# Reading an antibody interface with a RelE/ParE toxin

The target is a bacterial RelE/ParE family toxin from a type II toxin-antitoxin system, and the binder is an antibody Fv.

Target: MHKYTVRIADSVVKKLSKLPTDVENKIVISIESLIHNPRPHGCKKLKARDGYRVRVGDYRIIYQIIDNILTVLVLDIGHRKDIYQ

Starting design: VH: EVQLQESGPSLVKPSQTLSLTCSVTGDSITKDAWSWIRKFPGNKLEYMGYIGFDGDTDYHPSLKSRISITRDTSKNQYYLQLNSVTTEDTATYYCASLTKGVWGAGTTVTVSS VL: DIVLTQSPATLSVTPGDSVSLSCRASQSIKKYLHWYQQKSHESPRLLIKYASERASGIPSRFSGSGSGTDFTLSINSVETEDFGMYFCQQAALDDVTFGGGTKLEIK

A model of the two together, with the target as the first chain:
Amino acid sequence: MHKYTVRIADSVVKKLSKLPTDVENKIVISIESLIHNPRPHGCKKLKARDGYRVRVGDYRIIYQIIDNILTVLVLDIGHRKDIYQ
Amino acid sequence: EVQLQESGPSLVKPSQTLSLTCSVTGDSITKDAWSWIRKFPGNKLEYMGYIGFDGDTDYHPSLKSRISITRDTSKNQYYLQLNSVTTEDTATYYCASLTKGVWGAGTTVTVSS
Amino acid sequence: DIVLTQSPATLSVTPGDSVSLSCRASQSIKKYLHWYQQKSHESPRLLIKYASERASGIPSRFSGSGSGTDFTLSINSVETEDFGMYFCQQAALDDVTFGGGTKLEIK
């Protein structure tokens, strides 16, 4: 299995720093697992843009996979708005 | 080139189930996410839901109690069922790949006695 | 839900005019906005993806700009085949919403 480099957008780093520590840690662990498997069970292709998502609790991690340079770009994280709205 | 075509009845009575088929050519439905969208009189578009490449679904919350999206991979088709329709469900219904930006021609469904 | 507000609702112009159509999002969607054209009795046609990237086969008179919350579709020198409805659509957090549309009609 190839190892991927994971790059995290600055906006995602900022969003992570504002989360409760236990939630942040779970999300970071999930992002790190993409190093070894960028297409884990439960990943979904996005509805209307290039990329994938995985869920961690009530959050979604939005990312792209660039296989030819073994890179994962983490582009966004967000709360499931359907739960609160 | 990917093409989508809706088929189904143009008239449905209130309280019945609306059933539509989307036939897809030019790509396998197991390789993308596939959506249903409707356009109401007055040109308002509503995203209804989708079926993913793995068969999982996600539905608009306002429709969640009445909607079902399924597929038949051997026919390269996916389907919409909308239960307990009312006149408010009168619309033009589209199937689409929103990742490719490709839509079917649409089918107008009138809900009337 | 992210609300997309399009303005104006109707835009009446003469062929050859240049126009701009607005789409405003209720919160940042970065560049994850697409523009569609829909003529009467036709399926929607993708014009612009990711705020500014023209879709395959779209004439250069169509262009898109903006990021965050404010987006613009520009049509330089409107042609008679351009009249119809224009919708914006967002795809930020794997959520899909549409704007209310702008009708481009002949003056």
């Amino acid at each position: 299995m190839h190892k991927y480099t994971v790059r995290i957008a600055d906006s995602v780093v900022k969003k992570l720093s504002k989360l409760p520590t236990d939630v942040e840690n779970k999300i970071v662990i999930s992002i790190e697992s993409l190093i070894h498997n960028p297409r884990p069970h439960g990943c979904k292709k996005l509805k209307a843009r290039d990329g994938y998502r995985v869920r961690v609790g009530d959050y979604r991690i939005i990312y792209q996979i660039i296989d030819n340079i073994l890179t994962v770009l983490v582009l966004d994280i967000g709360h499931r708005k359907d739960i609160y709205q | 080139e990917v093409q989508l075509q809706e088929s189904g009845p143009s008239l449905v009575k209130p309280s019945q189930t609306l059933s539509l088929t989307c036939s897809v050519t030019g790509d396998s439905i197991t390789k993308d996410a596939w959506s249903w969208i409707r356009k109401f009189p007055g040109n308002k578009l509503e995203y209804m839901g989708y079926i993913g490449f793995d068969g999982d679904t996600d539905y608009h919350p306002s429709l969640k109690s009445r909607i079902s999206i399924t597929r038949d991979t051997s026919k390269n088709q996916y389907y919409l069922q909308l239960n307990s329709v009312t006149t408010e469900d009168t619309a033009t219904y589209y199937c689409a790949s929103l990742t490719k930006g490709v839509w079917g021609a649409g089918t107008t469904v009138t809900v009337s006695s | 839900d992210i609300v997309l507000t399009q303005s104006p609702a109707t835009l009446s112009v003469t062929p050859g005019d240049s126009v701009s159509l607005s789409c405003r999002a209720s919160q940042s969607i970065k560049k994850y906005l697409h523009w569609y054209q829909q003529k009467s009795h036709e399926s929607p046609r993708l014009l612009i993806k990711y705020a500014s990237e023209r879709a395959s086969g779209i004439p250069s008179r169509f262009s898109g700009s903006g990021s965050g919350t404010d987006f613009t579709l520009s049509i330089n020198s409107v042609e008679t085949e351009d009249f119809g409805m224009y919708f914006c659509q967002q795809a930020a957090l794997d959520d899909v919403t549409f704007g209310g549309g702008t009708k481009l009609e002949i003056k």

Binder residues carry the label VH or VL, target residues carry none, and numbering is sequential along each chain. All structures here are computed, so every effect on binding is a prediction, not a measurement.

The starting design sits on a basic target loop running from G42 to D50. VH CDR-H2 meets K44, K45 and K47, CDR-H3 rests against A48, and VL Y32 and VL Y50 contact R49. VL CDR-L3 reaches from this loop to the neighboring strands, where VL D94 pairs with R53.

## 1. VH 53 and VL 93

VH F53 lies against K45, and VL L93 against D76 and G78. What do VH F53→N and VL L93→F do together?

Result: The mutant is predicted to bind better and becomes the best design so far. VH N53 keeps the K45 contact and adds a hydrogen bond to its backbone. VL F93 extends to R60, I62, I77 and I83, so the ring plausibly covers a partly hydrophobic patch that leucine underfills. Either mutation could contribute.

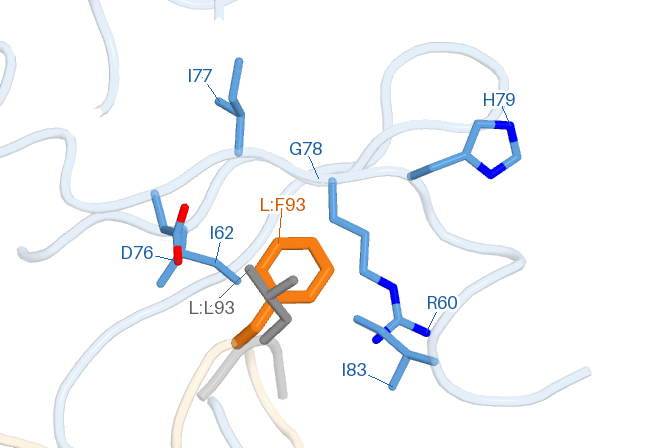
VL L93→F near R60, I62, D76 and I83, with the old side chain gray, the new one orange and target residues blue. In every panel, a dashed line is a polar contact in that particular model; the discussion ignores those that don't recur across predictions.

## 2. VH 32 and VH 99

VH D32 only grazes K45, while VH T99 rests on A48. How do two amides, VH D32→N and VH T99→N, compare?

Result: This mutant ranks better, and both mutations carry forward. VH N32 remains peripheral, but VH N99 hydrogen-bonds to the L46 backbone, makes a backbone-to-backbone bond with K47, and contacts A48 and R49. Gripping the loop's main chain probably helps, though the mutations are not separated.

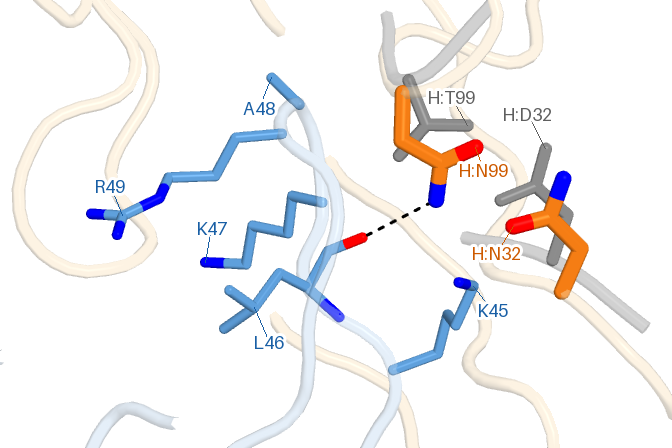
VH T99→N and VH D32→N beside target residues K45 to R49.

## 3. VH 32, 33 and 56

VH N32 and VH A33 skim the loop around K45, and VH D56 forms a salt bridge with K44. What if charge is moved by VH N32→D, VH A33→E and VH D56→N?

Result: Predicted binding is far worse. VH E33 touches K45 without a salt bridge, VH N56 gives up K44, and VH N53 loses K45. A new acid near a lysine seems a poor substitute for established pairings.

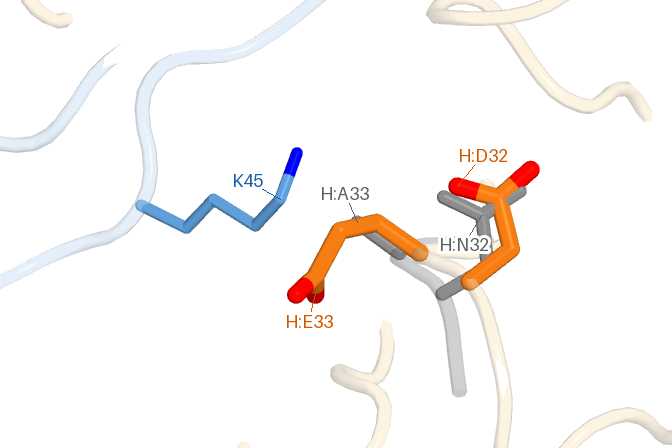
VH A33→E and VH N32→D near K45, with the old binder laid onto the new pose.

## 4. VH 50, VH 99 and VL 93

VH Y50 contacts K47 and hydrogen-bonds to R53, VH N99 holds the loop backbone, and VL F93 covers the strand patch. How do VH Y50→H, VH N99→A and VL F93→Y fare?

Result: The mutant ranks far worse. VH H50 loses R53, VH A99 loses both backbone bonds, and VL Y93 retains only I83. The added hydroxyl may suit the patch poorly, but all three losses could matter.

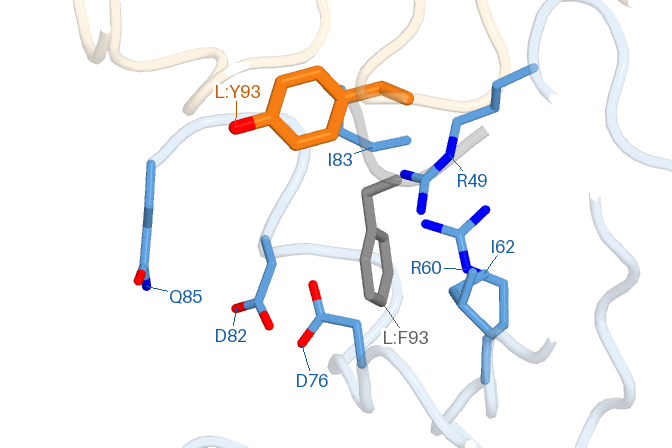
VL F93→Y near R60, I62, D76 and I83.

## 5. VH 50, VH 52 and VL 92

VH Y50 still meets K47 and R53, VH G52 has no steady contact, and VL A92 brushes R49. What follows from VH Y50→P, VH G52→D and VL A92→F?

Result: Binding is predicted to be better, making this the best design so far. VH D52 adds a salt bridge to K44, a plausible gain. VH P50 keeps K47 but loses R53, while VH A33 now contacts K47. VL F92 hardly touches the target, yet neighboring VL F93 gains a backbone hydrogen bond to R49.

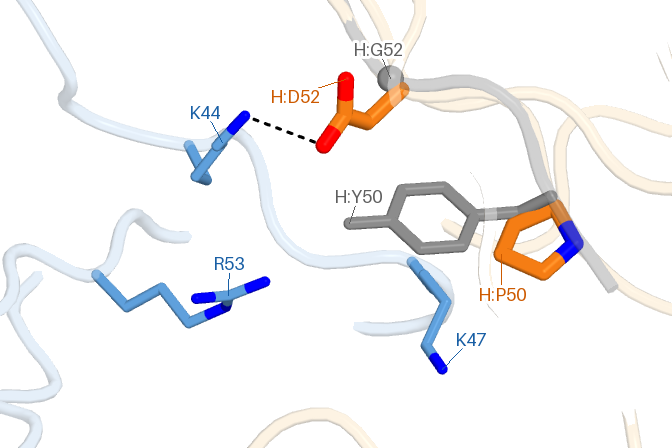
VH Y50→P and VH G52→D with K44, K47 and R53.

## 6. VH 53 and VL 94

VH N53 now bonds to the C43 and K45 backbones. VL D94 lies against L46, hydrogen-bonds with K47 and pairs with R53. What happens with VH N53→R and VL D94→G?

Result: The mutant ranks far worse, and its position on the target cannot be modeled reliably. Adding a positive charge beside lysines while removing an acid likely works against this basic surface.

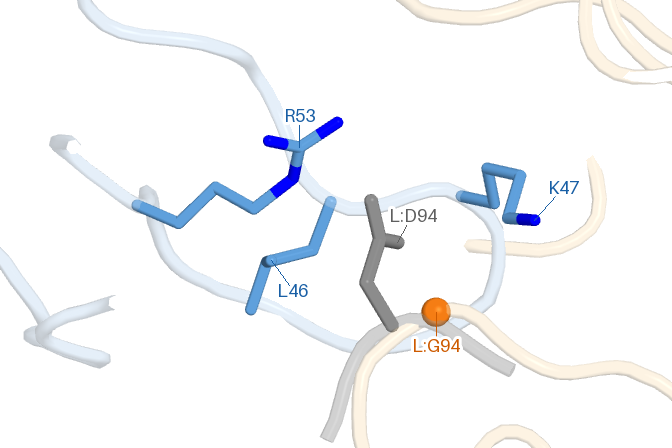
VL D94→G near L46, K47 and R53, with the mutant laid onto the earlier design's pose.

## 7. VH 52, VL 91 and VL 93

VH D52 pairs with K44, VL A91 sits against A48 and R49, and VL F93 spans the patch. What comes of VH D52→E, VL A91→W and VL F93→N?

Result: Predicted binding is much worse, with no dependable pose. Tryptophan may crowd the loop, and asparagine offers little hydrophobic surface, but these are inferences from chemistry alone.

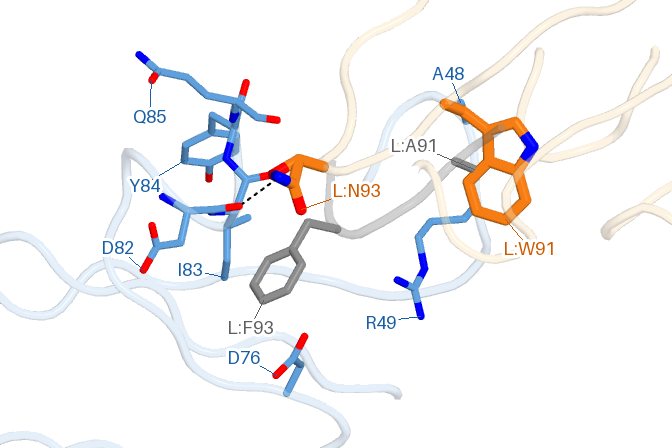
VL F93→N and VL A91→W near A48, R49, D76 and I83.

## 8. VH 53 and VL 32

VH N53 bonds to two backbone sites, and VL Y32 both contacts R49 and hydrogen-bonds to it. How much do the shape-preserving VH N53→D and VL Y32→F matter?

Result: The ranking is far worse. VH D53 keeps the K45 bond but loses C43, and VL F32 touches R49 without bonding. Aspartate lacks the amide's donor and phenylalanine the hydroxyl, so shape alone appears insufficient.

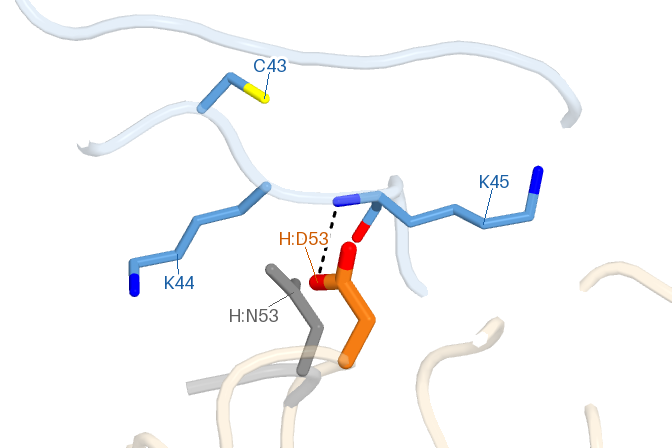
VH N53→D beside C43, K44 and K45.

## 9. VH 99, VL 92 and VL 93

VH N99 grips the loop backbone, VL F92 grazes R49 and D76, and VL F93 covers the patch. What about VH N99→V, VL F92→V and VL F93→P?

Result: This mutant is predicted to bind far worse. VH V99 touches A48 and R49 but drops the backbone bonds. VL P93 keeps its backbone bond to R49 yet reaches only I62 in the patch. Both losses probably count.

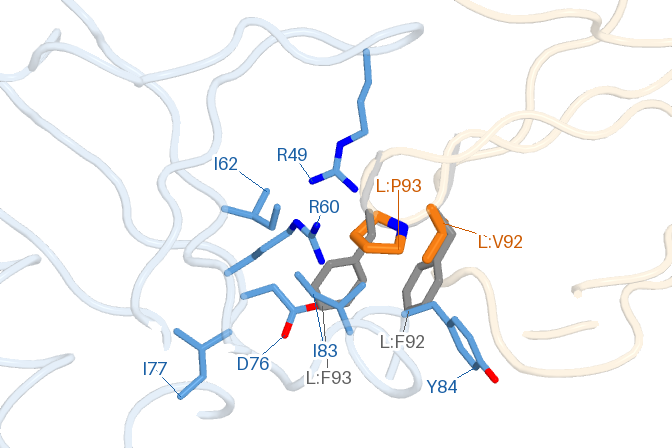
VL F93→P and VL F92→V near R49, I62, D76 and I83.

## 10. VH 32, VH 54 and VL 27

VH N32 skims K45, VH D54 pairs with K44, and VL Q27 touches Q85. Where do VH N32→D, VH D54→Y and VL Q27→E lead?

Result: The mutant ranks worse. VH Y54 gains backbone hydrogen bonds to G42 and C43, but the salt bridge goes. VL E27 leaves Q85, and VH N99 rearranges its loop contacts. The new bonds apparently do not cover these costs.

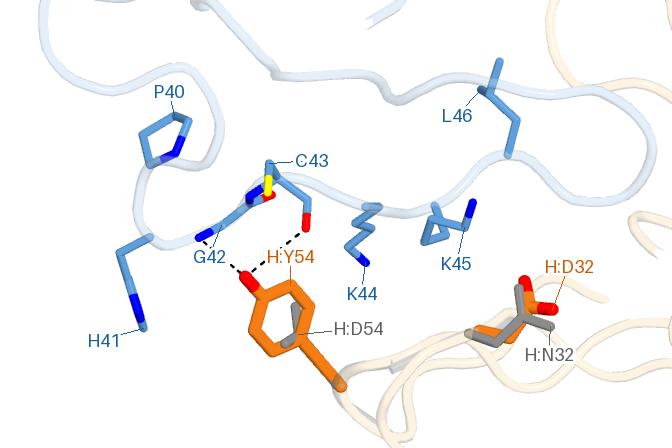
VH D54→Y and VH N32→D along target residues P40 to L46.

## 11. VH 50, VL 92 and VL 93

VH P50 touches K47, VL F92 lies at the interface's edge, and VL F93 fills the patch. What is the effect of VH P50→Y, VL F92→S and VL F93→L?

Result: Binding is predicted to be far worse. VH Y50 regains R53, but VH A33 loses K47. VL S92 makes no steady contact and VL L93 holds only D76, again suggesting that leucine underfills the patch.

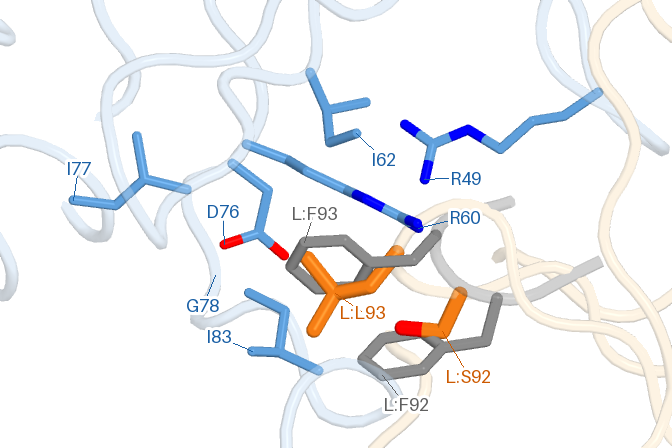
VL F93→L and VL F92→S near R49, I62, D76 and I83.

## 12. VH 98 and VL 91

VH L98 and VL A91 both meet A48, and the latter also meets R49. How does the loop respond to the beta-branched VH L98→I and VL A91→V?

Result: It is a far worse-ranking mutant. Both residues still touch A48, but VL V91 loses R49, and hydrogen bonds from VH N53 to C43, VL H34 to A48 and VL F93 to R49 disappear. Branching may nudge a closely fitted loop out of place.

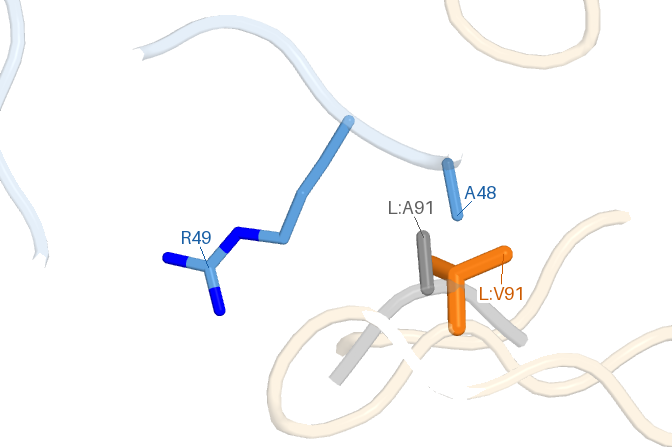
VL A91→V beside A48 and R49.

## 13. VH 98 and VH 99

VH L98 rests on A48, next to the backbone-binding VH N99. What do the aromatic VH L98→W and VH N99→F offer?

Result: Predicted binding becomes far worse. The rings reach R49, and VH F99 also touches K45 and K47, but the backbone bonds vanish, as does the VH D52 salt bridge to K44. Bulk seems unable to replace polar anchoring here.

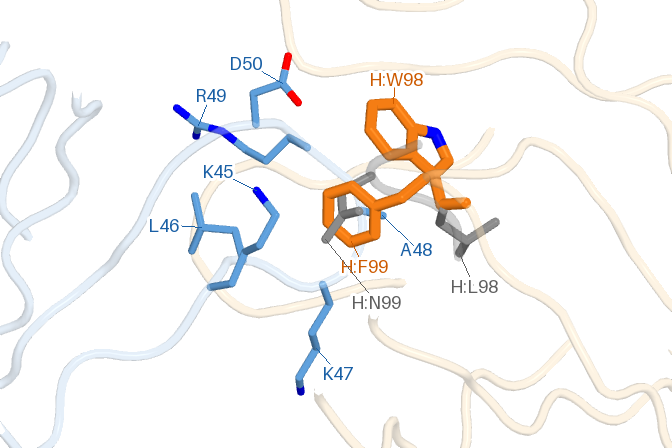
VH N99→F and VH L98→W along target residues K45 to D50.

## 14. VH 32, VL 32 and VL 93

VH N32 grazes K45, VL Y32 bonds to R49, and VL F93 occupies the patch. How do VH N32→E, VL Y32→H and VL F93→Y turn out?

Result: The mutant ranks much worse and yields no trustworthy pose. The shorter histidine may miss R49, and tyrosine at VL 93 also accompanies the decline in mutant 4, but the cause remains uncertain.

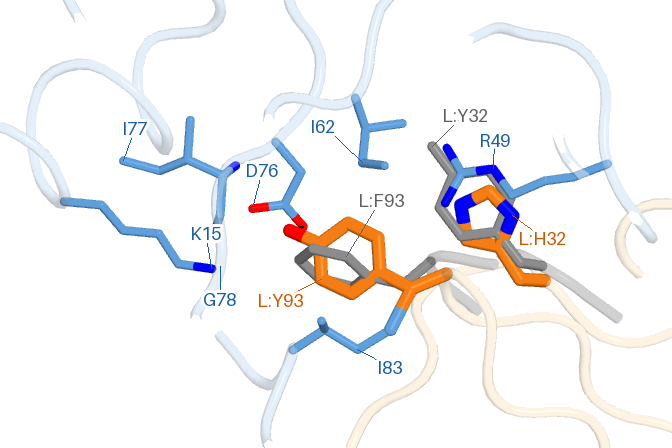
VL F93→Y and VL Y32→H near R49, I62, D76 and I83.

## 15. VH 98, VL 50 and VL 91

VH L98 and VL A91 flank A48, while VL Y50 lies against R49 and bonds to the D50 backbone. What about the polar set VH L98→Q, VL Y50→Q and VL A91→S?

Result: Far worse binding is predicted. VH Q98 and VL S91 keep their contacts, but VL Q50 loses both partners. Losing the ring beside R49 is a likely cost, and burying polar groups against A48 may be another.

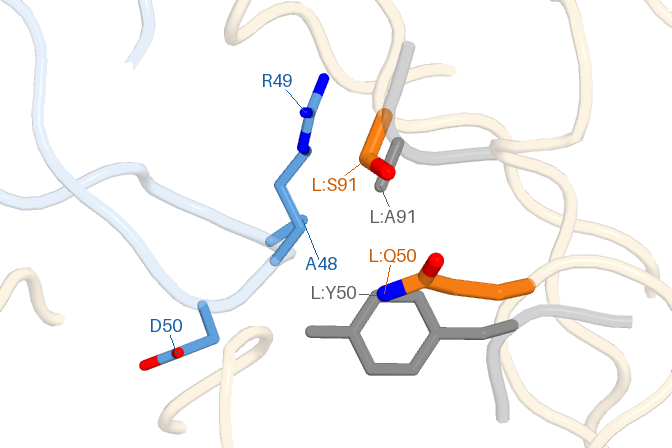
VL A91→S and VL Y50→Q near A48, R49 and D50.

## 16. VL 92 and VL 93

VL F92 brushes R49 and D76, and VL F93 covers the patch. What do VL F92→S and VL F93→L do when VH P50 stays?

Result: This mutant ranks worse, with VL L93 again confined to D76. The decline is smaller than for mutant 11, which differs only by VH P50→Y. Proline therefore appears preferable to tyrosine in this background, although tyrosine can bond to R53.

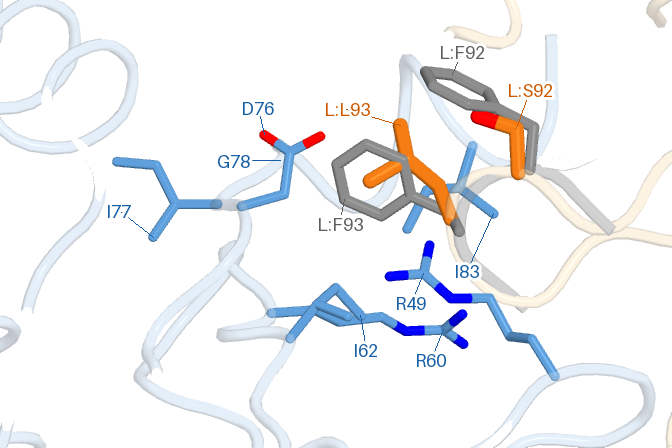
VL F93→L and VL F92→S with R49, R60, I62 and D76.

## 17. VH 50 and VH 58

VH P50 contacts K47, which VH D58 now only skims. What changes with VH P50→G and VH D58→Y?

Result: The mutant ranks about the same and is not adopted. VH G50 and VH A33 lose K47, but VH Y58 contacts it and bonds to the Q85 backbone, and VL D94 gains a salt bridge with K47. Gains and losses plausibly cancel.

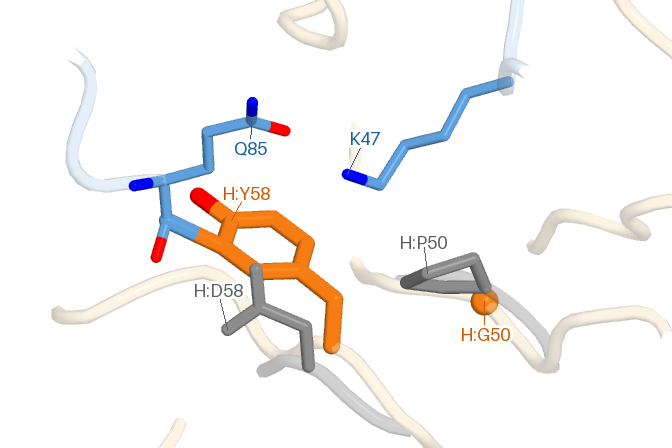
VH D58→Y and VH P50→G near K47 and Q85.

## What this target wants

Mutant 5 is the best overall. It ranks far better than the start and has a confidently predicted interface. It carries VH D32→N, VH Y50→P, VH G52→D, VH F53→N, VH T99→N, VL A92→F and VL L93→F.

Final design: VH: EVQLQESGPSLVKPSQTLSLTCSVTGDSITKNAWSWIRKFPGNKLEYMGPIDNDGDTDYHPSLKSRISITRDTSKNQYYLQLNSVTTEDTATYYCASLNKGVWGAGTTVTVSS VL: DIVLTQSPATLSVTPGDSVSLSCRASQSIKKYLHWYQQKSHESPRLLIKYASERASGIPSRFSGSGSGTDFTLSINSVETEDFGMYFCQQAFFDDVTFGGGTKLEIK

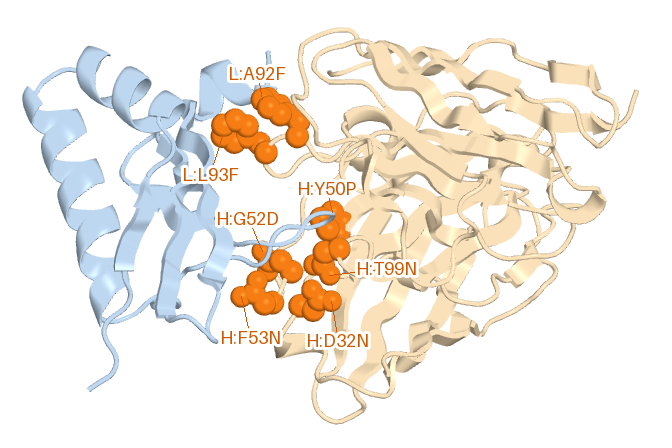
The whole final complex, with the target pale blue, the binder pale orange and side chains that differ from the start as orange spheres.

Because mutations come in groups, preferences at single positions remain inferences. The predictions favor acids placed to pair with the target's basic residues: VH D52, VH D54 and VH D56 around K44, and VL D94 at R53. They favor asparagines at VH 53 and VH 99, where amides can hydrogen-bond to the loop backbone.

Aromatic rings are favored at particular sites: VL F93 over the patch around I62, I77 and I83, and VL Y32 and VL Y50 beside R49. Around A48, the modeled fit prefers VH L98 and the small VL A91. The surroundings of K47 appear more adaptable, accepting VH P50 or the combination of VH G50 and VH Y58.

The predictions argue against crowding A48, shrinking VL F93 or making it polar, adding positive charge beside the lysine-rich loop, and giving up established hydrogen bonds or salt bridges for bulk.